The binder, an antibody Fv, covered a largely helical patch on an ArsR family transcriptional regulator from Gammaproteobacteria. The heavy chain faced an acidic stretch, the light chain faced a helix rich in arginine, and the two met over a short loop containing a proline.

Target: MMSPTEFFKTLSDATRLRCLFLLSQCKSLCVCDFMEILDAPQSRISRHFKYLRDAGLVTDERKDQWVHYRINPELAPQWRDMLKQNMNHIRGQQPFVDDLARLKVYLERGCC

Starting Fv: VH: QVQLQESGPGLVKPSETLSLTCTVSGFSVSNYYLHWVRQAPGKGLEWLGVIKVSGRTKYNTPFTSRLTISVDTSKNQFSLKLSSVTAADTAVYYCARENSEGLPHWGQGTLVTVSS VL: EIVLTQSPDFQSVTPKEKVTITCRASQSVEDFLHWYQQKPDQSPKLLIKHADELISGIPSRFSGSGSGTDFTLTINSLEAEDAATYYCQQENTYPFTFGQGTKLEIK

Backbone model:
């Protein structure tokens, strides 16, 4: 499956790391959630999710005109555990503190 | 069919407010990031700003004090107001809708002339 | 603000020839660079997204390349209908910016 080099290379981008962090906090999220929380245009978010999907870290599900993303449920246990530990390690650091706060407020409003 | 159409006065006096409306069809204004772009005669394209699904806006730096972009969901429209206009604001104004490909959907554009 | 500088500003071209237009960014935009075509009295039309991905319905004679700061739009065999002004646009960072444009005319 996924090589260690590809795993770490994928996580080394600031935007992709923030996307994975947000997905570690929710079962799934809509593309618009990432756009709002990360203050980024749709094409930029979609491009980063292409990289994440090609690496096998996330899967997507189309709901009508909306794309939803989640951590790949087929991800091997060792990679899933490594991802979870990384996310737990960084959750107390910026920008992840602010990202999480925005996520909680945003989801309460039922956006997207 | 995704369509956008700009409307508003074609002539605005200096120091007044330029006000334009974009009427859309084939989608809901509440579900997309919506942009305004302008083009002065014989010049290039200039991005003005965006209104996000949340209702928050981001404006190009020279316009932050003069520009307002807003949405009317009941009419499926979004609008632009540019205050304190001068001749330098004479341009064709375009509304555009964002998607995963960038800005693929544009209105036809409307010329606004700032003159006394 | 990221400044995009296109070259050339203007080019007169014979049909069937290869045309190359460049776009240089003042700092890296990665691959978040798009190309638009605008004919007189028309709105811009998206040709290429993310530096090199051709939009559905755009003729295959158009291609794009580059990443970082240096980008190229190529028309491999110019058609008369390709006479237009071409703009690069970046969306790596707000505010979005466009190049100054390259006008292509038929001989």
């Amino acid at each position: 499956m996924m090589s260690p080099t590809e795993f770490f290379k994928t996580l080394s981008d600031a935007t992709r790391l923030r996307c994975l962090f947000l997905l570690s906090q929710c079962k799934s999220l809509c593309v618009c959630d990432f756009m709002e929380i990360l203050d980024a245009p749709q094409s930029r978010i979609s491009r980063h999710f292409k990289y994440l999907r090609d690496a096998g870290l996330v899967t997507d599900e189309r709901k009508d005109q909306w794309v939803h993303y989640r951590i790949n449920p087929e991800l091997a246990p060792q990679w899933r555990d490594m991802l979870k530990q990384n996310m737990n390690h960084i959750r107390g650091q910026q920008p992840f503190v602010d990202d999480l706060a925005r996520l909680k407020v945003y989801l309460e409003r039922g956006c997207c | 069919q995704v369509q956008l159409q700009e409307s508003g006065p074609g002539l605005v006096k200096p120091s007044e407010t330029l006000s334009l409306t974009c009427t859309v069809s084939g989608f809901s204004v509440s579900n997309y990031y919506l942009h305004w772009v302008r083009q002065a005669p014989g010049k290039g394209l200039e991005w003005l700003g965006v209104i996000k699904v949340s209702g928050r806006t981001k404006y190009n730096t020279p316009f932050t004090s003069r520009l307002t972009i807003s949405v009317d969901t009941s009419k499926n429209q979004f609008s632009l107001k540019l205050s304190s206009v001068t001749a330098a604001d004479t341009a064709v104004y375009y509304c555009a809708r964002e998607n995963s490909e960038g800005l693929p959907h544009w209105g036809q554009g409307t010329l606004v002339t700032v003159s006394s | 603000e990221i400044v995009l500088t296109q070259s050339p500003d203007f080019q007169s071209v014979t049909p069937k020839e290869k045309v190359t237009i460049t776009c240089r960014a003042s700092q890296s935009v990665e691959d978040f660079l798009h190309w638009y075509q605008q004919k007189p009295d028309q709105s811009p039309k998206l040709l290429i997204k993310h530096a090199d991905e051709l939009i559905s319905g755009i003729p295959s004679r158009f291609s794009g390349s580059g990443s970082g700061t240096d980008f190229t739009l190529t028309i491999n065999s110019l058609e008369a209908e390709d006479a237009a002004t071409y703009y690069c646009q970046q969306e790596n960072t707000y505010p979005f910016t466009f190049g100054q444009g390259t006008k292509l005319e038929i001989k």

All structures and outcomes here were computed, and none was measured. Residues are numbered sequentially along each chain, with no antibody numbering scheme, and binder residues are marked heavy or light.

## Trial 1: light D31E

The outcome of light D31E was a large gain in predicted binding over the starting design. In CDR-L1, the aspartate already formed a salt bridge with target R47 and a hydrogen bond to target Y51. Glutamate kept both and also lay against those two residues, so its extra methylene probably gave the same charge a better reach. This variant became the current lead.

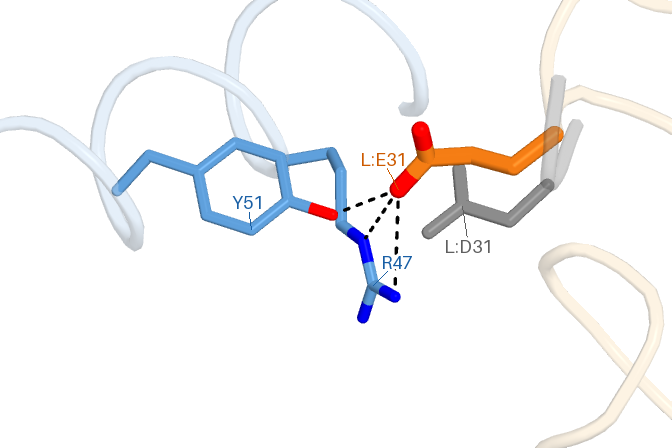
Light D31E beside target R47 and Y51, with the old side chain in gray, the new one in orange and target residues in blue. These views use one predicted model apiece and draw its polar contacts as dashes; the description keeps to bonds found in a majority of the models.

## Trial 2: heavy S100I and light E53D

Two mutations were made together, heavy S100I and light E53D, and predicted binding declined. In CDR-H3, serine had only grazed target Q42, S43 and S46, whereas isoleucine pressed against Q42 and S46. In CDR-L2, the shorter acid kept the salt bridge to target R47. Neither mutation was tried alone, so the loss could not be assigned, and both were dropped.

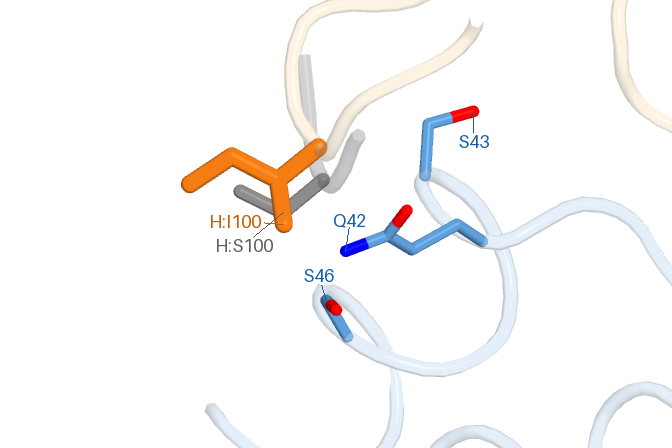
Heavy S100I with target Q42, S43 and S46.

## Trial 3: light N92L

With light N92L, engagement of the target was predicted to be enhanced. This CDR-L3 position hydrogen bonded to target R44 through its backbone, so the bond survived the swap. Leucine added close contact with R44, plausibly using the nonpolar stretch of the arginine side chain. It joined light D31E in the current lead.

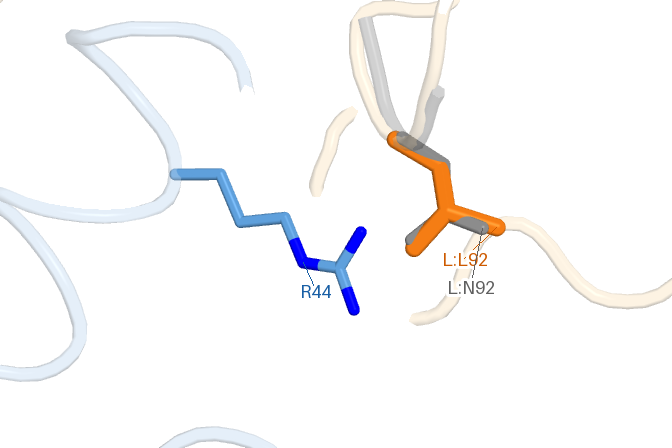
Light N92L next to target R44.

## Trial 4: heavy N99T

Carrying heavy N99T, the binder formed a modelled interaction that roughly matched that of the current lead. Both side chains at this CDR-H3 position merely brushed target Q42 and S43, apparently leaving little to gain or lose. The asparagine stayed.

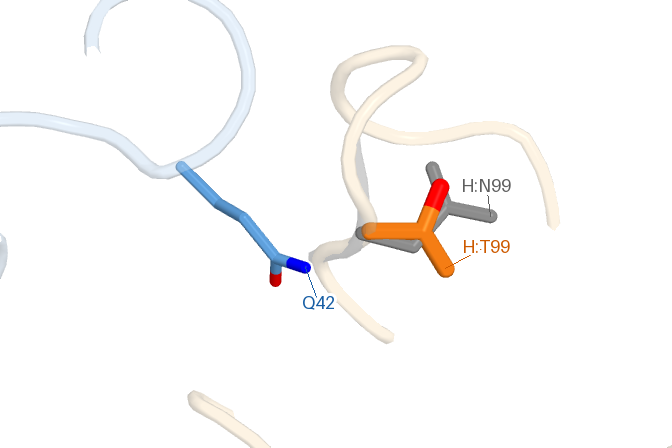
Heavy N99T near target Q42.

## Trial 5: light T93E

The light T93E variant's predicted affinity was about the same as the current lead's. Threonine in CDR-L3 made only glancing contact with target P41, as did glutamate, whose charge found no partner. The mutation was not kept.

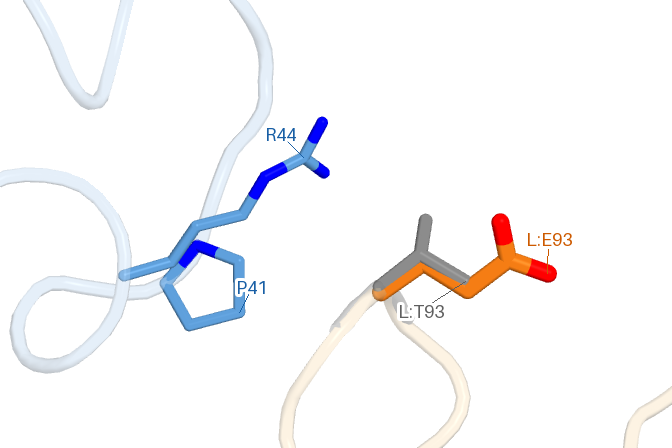
Light T93E with target P41 and R44.

## Trial 6: heavy K52S

Heavy K52S brought no real change in predicted binding. The CDR-H2 lysine had rested against target E36 and formed a salt bridge with target D39. Serine traded these for a hydrogen bond to E36, while heavy R56 came near the like-charged target R109. The salt bridge seemed replaceable, but the current lead kept its lysine.

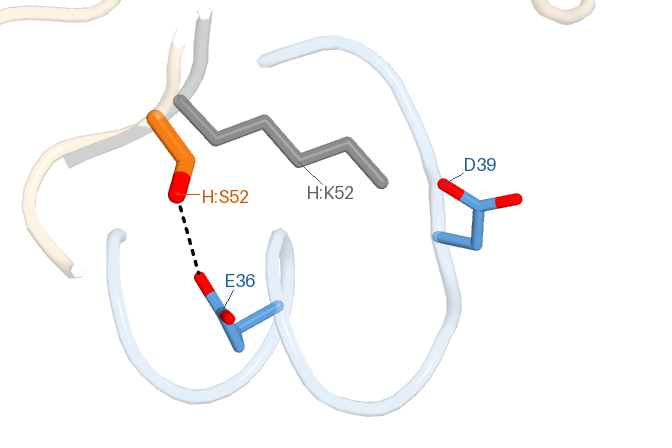
Heavy K52S with target E36 and D39.

## Trial 7: heavy S54H

The binder was given heavy S54H, and computed binding stayed about level. Serine in CDR-H2 had hydrogen bonded to target E36. The larger histidine leaned on target E36 and Y106 and bonded to Y106 instead, perhaps an even exchange. It was not carried forward.

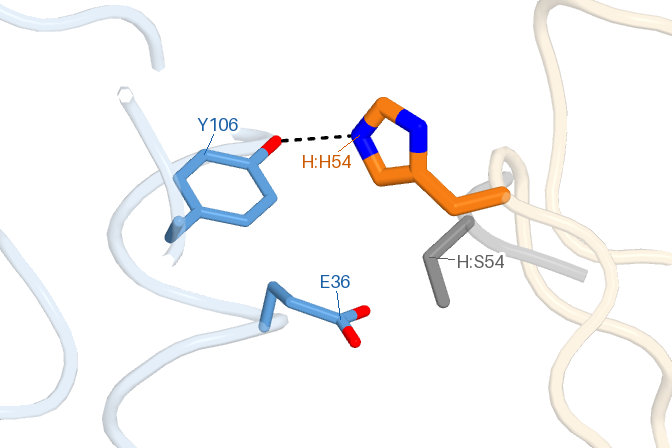
Heavy S54H with target E36 and Y106.

## Trial 8: light H50D

Once the binder took on light H50D, its engagement was predicted to be impaired. The CDR-L2 histidine had sat against target S43 and R47 and hydrogen bonded to the S43 backbone. Aspartate gained a salt bridge with R47 but lost S43, and light E31 no longer lay against R47. Since light E31 and E53 already paired with that arginine, another acid probably added too little to replace the ring. Histidine stayed.

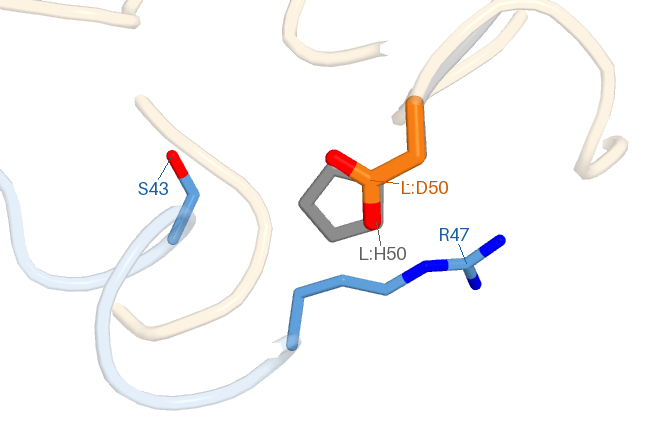
Light H50D with target S43 and R47.

## Trial 9: heavy G102A

Carrying heavy G102A, the binder formed a far weaker modelled interaction than the current lead. Both residues scarcely reached target S43, although light H50 lost its bond to the S43 backbone. The contacts did not explain so large a loss. CDR-H3 may have needed a backbone shape or tight fit that only glycine allowed, and the mutation was dropped.

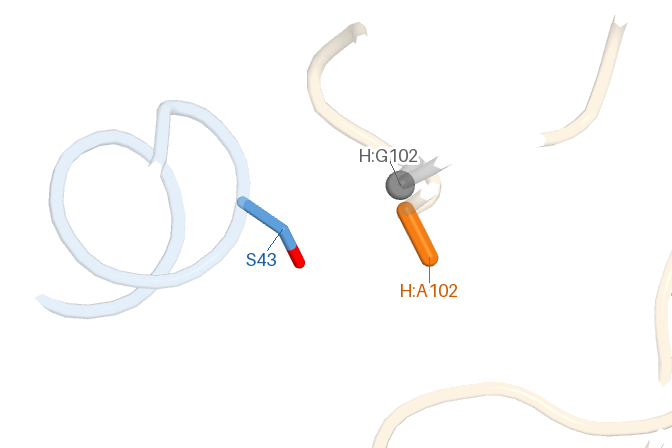
Heavy G102A near target S43.

## Trial 10: heavy Y33F

The predicted affinity of the heavy Y33F variant was close to the current lead's. Removing the hydroxyl in CDR-H1 cost a hydrogen bond to target E36, but the ring lay against target M35 and E36, and the backbone of heavy V53 picked up a bond to E36. The hydroxyl therefore looked dispensable, though tyrosine was retained.

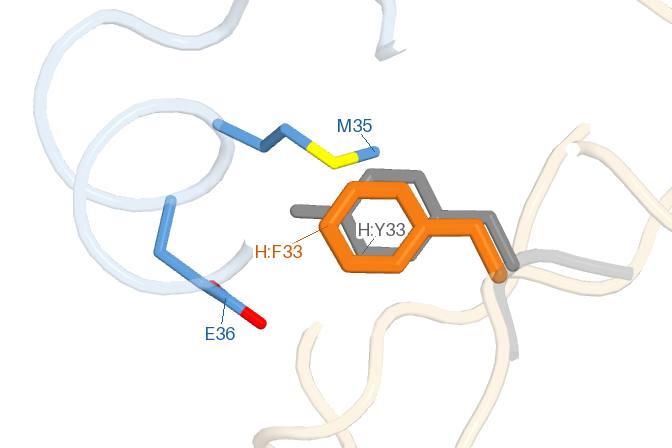
Heavy Y33F with target M35 and E36.

## Trial 11: heavy Y33R

The outcome of heavy Y33R was a loss of predicted binding. Arginine kept contact with target M35, formed a salt bridge with target E36 and bonded to the backbone of target M35 and A40. Meanwhile, light Y94 lost contact with A40. Given that phenylalanine was tolerated, an aromatic ring seemed to suit this spot better than extra polar bonds. Arginine was discarded.

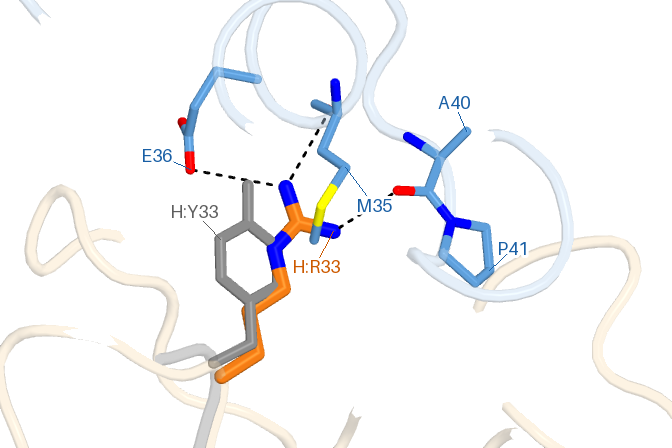
Heavy Y33R with target M35, E36, A40 and P41.

## Trial 12: light Y94N

Light Y94N was introduced, and predicted binding declined. The CDR-L3 tyrosine had covered target A40 and P41, a small nonpolar surface well suited to an aromatic ring. The shorter, polar asparagine made no lasting contact with the target, which probably explained the loss. The current lead was unchanged.

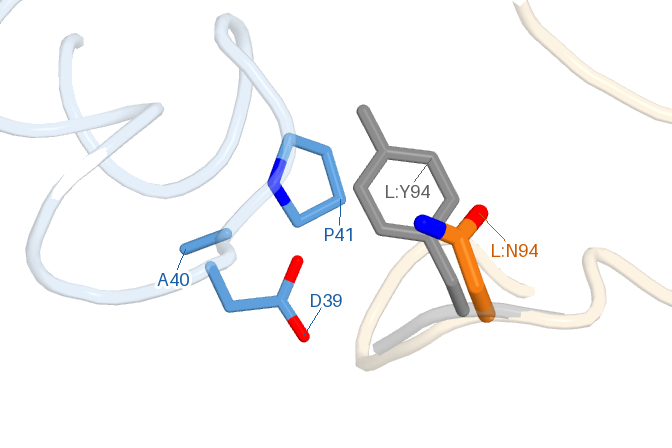
Light Y94N with target D39, A40 and P41.

## Trial 13: heavy S100H

With heavy S100H, engagement was expected to be impaired. Histidine settled against target Q42, where serine had only skimmed Q42, S43 and S46. That closer contact did not itself explain the decline. Bulk may have been unwelcome beside this helix, which would also fit the isoleucine variant in trial 2. Serine stayed.

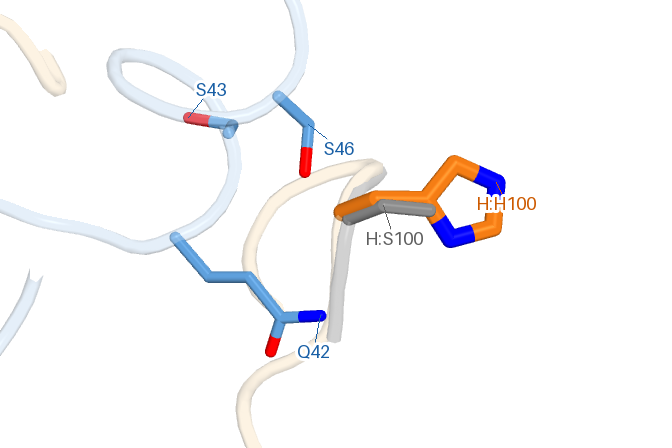
Heavy S100H with target Q42, S43 and S46.

## Trial 14: heavy N31H

Carrying heavy N31H, the binder about matched the current lead in modelled binding. Histidine in CDR-H1 preserved the asparagine's hydrogen bond and contact with target Q65 and also reached target W66. The added contact with this loop brought no evident benefit, and the mutation was not kept.

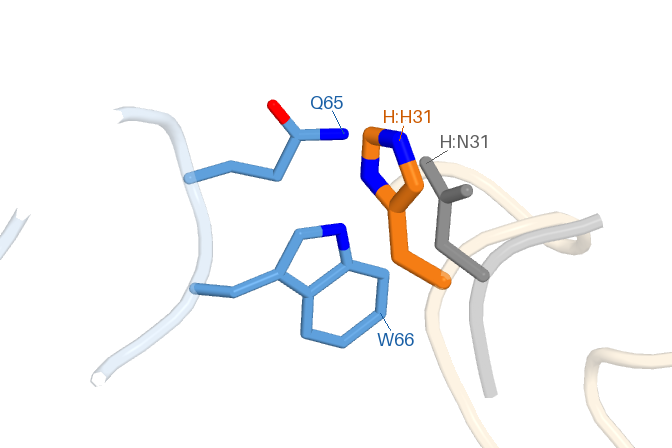
Heavy N31H with target Q65 and W66.

## Trial 15: heavy E98M

The heavy E98M variant's predicted affinity was far lower than the current lead's. The CDR-H3 glutamate had lain against target Q42 and hydrogen bonded to its backbone. Methionine touched both target P41 and Q42 but lost that bond. Backbone NH groups at the start of a helix are good partners for a carboxylate, and nonpolar contact probably could not substitute. Glutamate stayed.

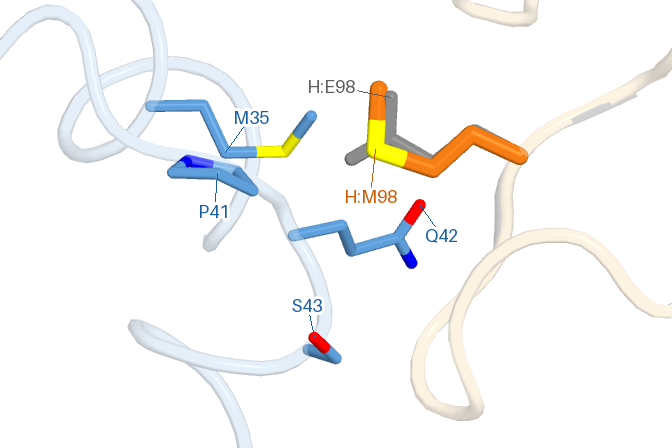
Heavy E98M with target M35, P41, Q42 and S43.

## Trial 16: light E53M and light E91D

The outcome of light E53M with light E91D was a gain in predicted binding. Methionine in CDR-L2 gave up the salt bridge to target R47 and hardly contacted it, while the shorter acid in CDR-L3 kept its hydrogen bond to target S43.

Nearby, light F32 gained contact with S43, heavy E98 with target P41, and light E30 bonded to target H48, although light H50 lost its bond to the S43 backbone. The interface may have settled more snugly, but neither mutation could be credited alone. Both entered the current lead.

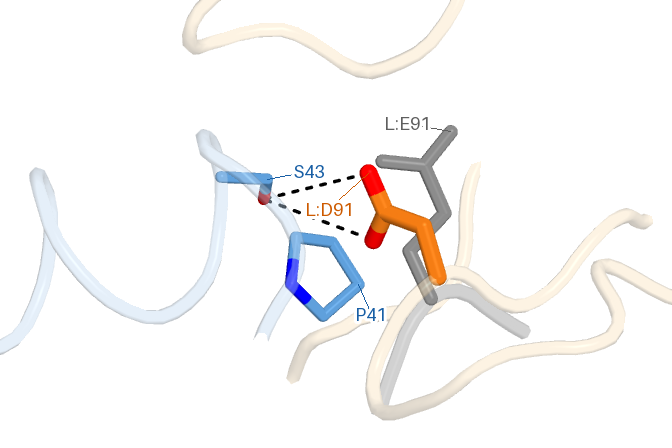
Light E91D with target P41 and S43.

## Trial 17: light Y94S

The binder was given light Y94S, and predicted binding fell sharply. Like asparagine before it, serine lost the tyrosine's hold on target A40 and P41 and made no stable contact of its own. Light F32 also lost target S43, and light E30 its bond to target H48. Both substitutions suggested that the large side chain mattered, and tyrosine was retained.

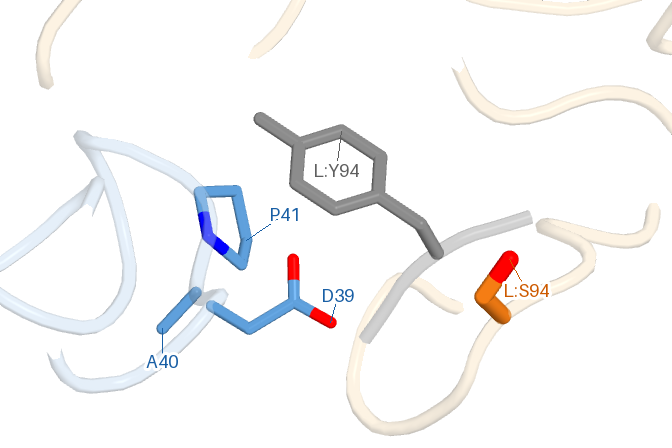
Light Y94S with target D39, A40 and P41.

## The resulting design

The best design overall carried light D31E, E53M, E91D and N92L with an unchanged heavy chain. It was predicted to bind far better than the start, and its interface was modelled with confidence.

Final Fv: VH: QVQLQESGPGLVKPSETLSLTCTVSGFSVSNYYLHWVRQAPGKGLEWLGVIKVSGRTKYNTPFTSRLTISVDTSKNQFSLKLSSVTAADTAVYYCARENSEGLPHWGQGTLVTVSS VL: EIVLTQSPDFQSVTPKEKVTITCRASQSVEEFLHWYQQKPDQSPKLLIKHADMLISGIPSRFSGSGSGTDFTLTINSLEAEDAATYYCQQDLTYPFTFGQGTKLEIK

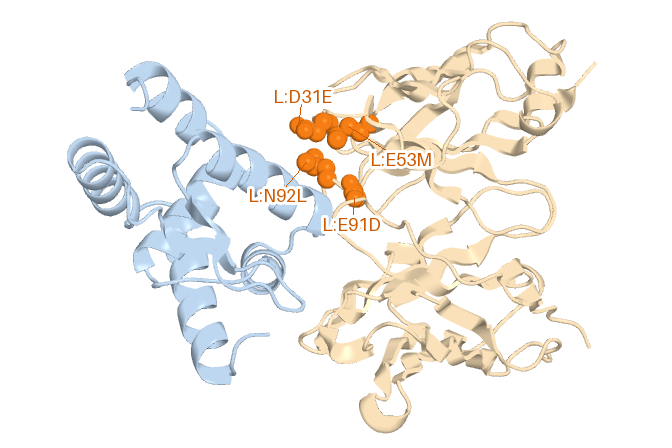
The whole final complex, with the target in pale blue, the binder in pale orange and side chains that differ from the start as orange spheres.

## What the predictions favor

Around target A40 to S43, the predictions favored tyrosine at light 94 over the alanine and proline, glutamate at heavy 98 to bond with the Q42 backbone, and small residues in CDR-H3: serine at heavy 100 and especially glycine at heavy 102.

Along the basic helix, they favored glutamate at light 31 for target R47 and Y51, leucine at light 92 against target R44, and histidine at light 50 by target S43 and R47. Aspartate at light 91 and methionine at light 53 were supported only as a pair. On the acidic side, either tyrosine or phenylalanine served at heavy 33 against target M35, and heavy 52 and 54 tolerated the swaps tried.

The predictions argued against shrinking light 94, making heavy 98 nonpolar or enlarging the small CDR-H3 residues. They also argued against trading the rings at heavy 33 and light 50 for charged side chains, even though each trade produced a new salt bridge.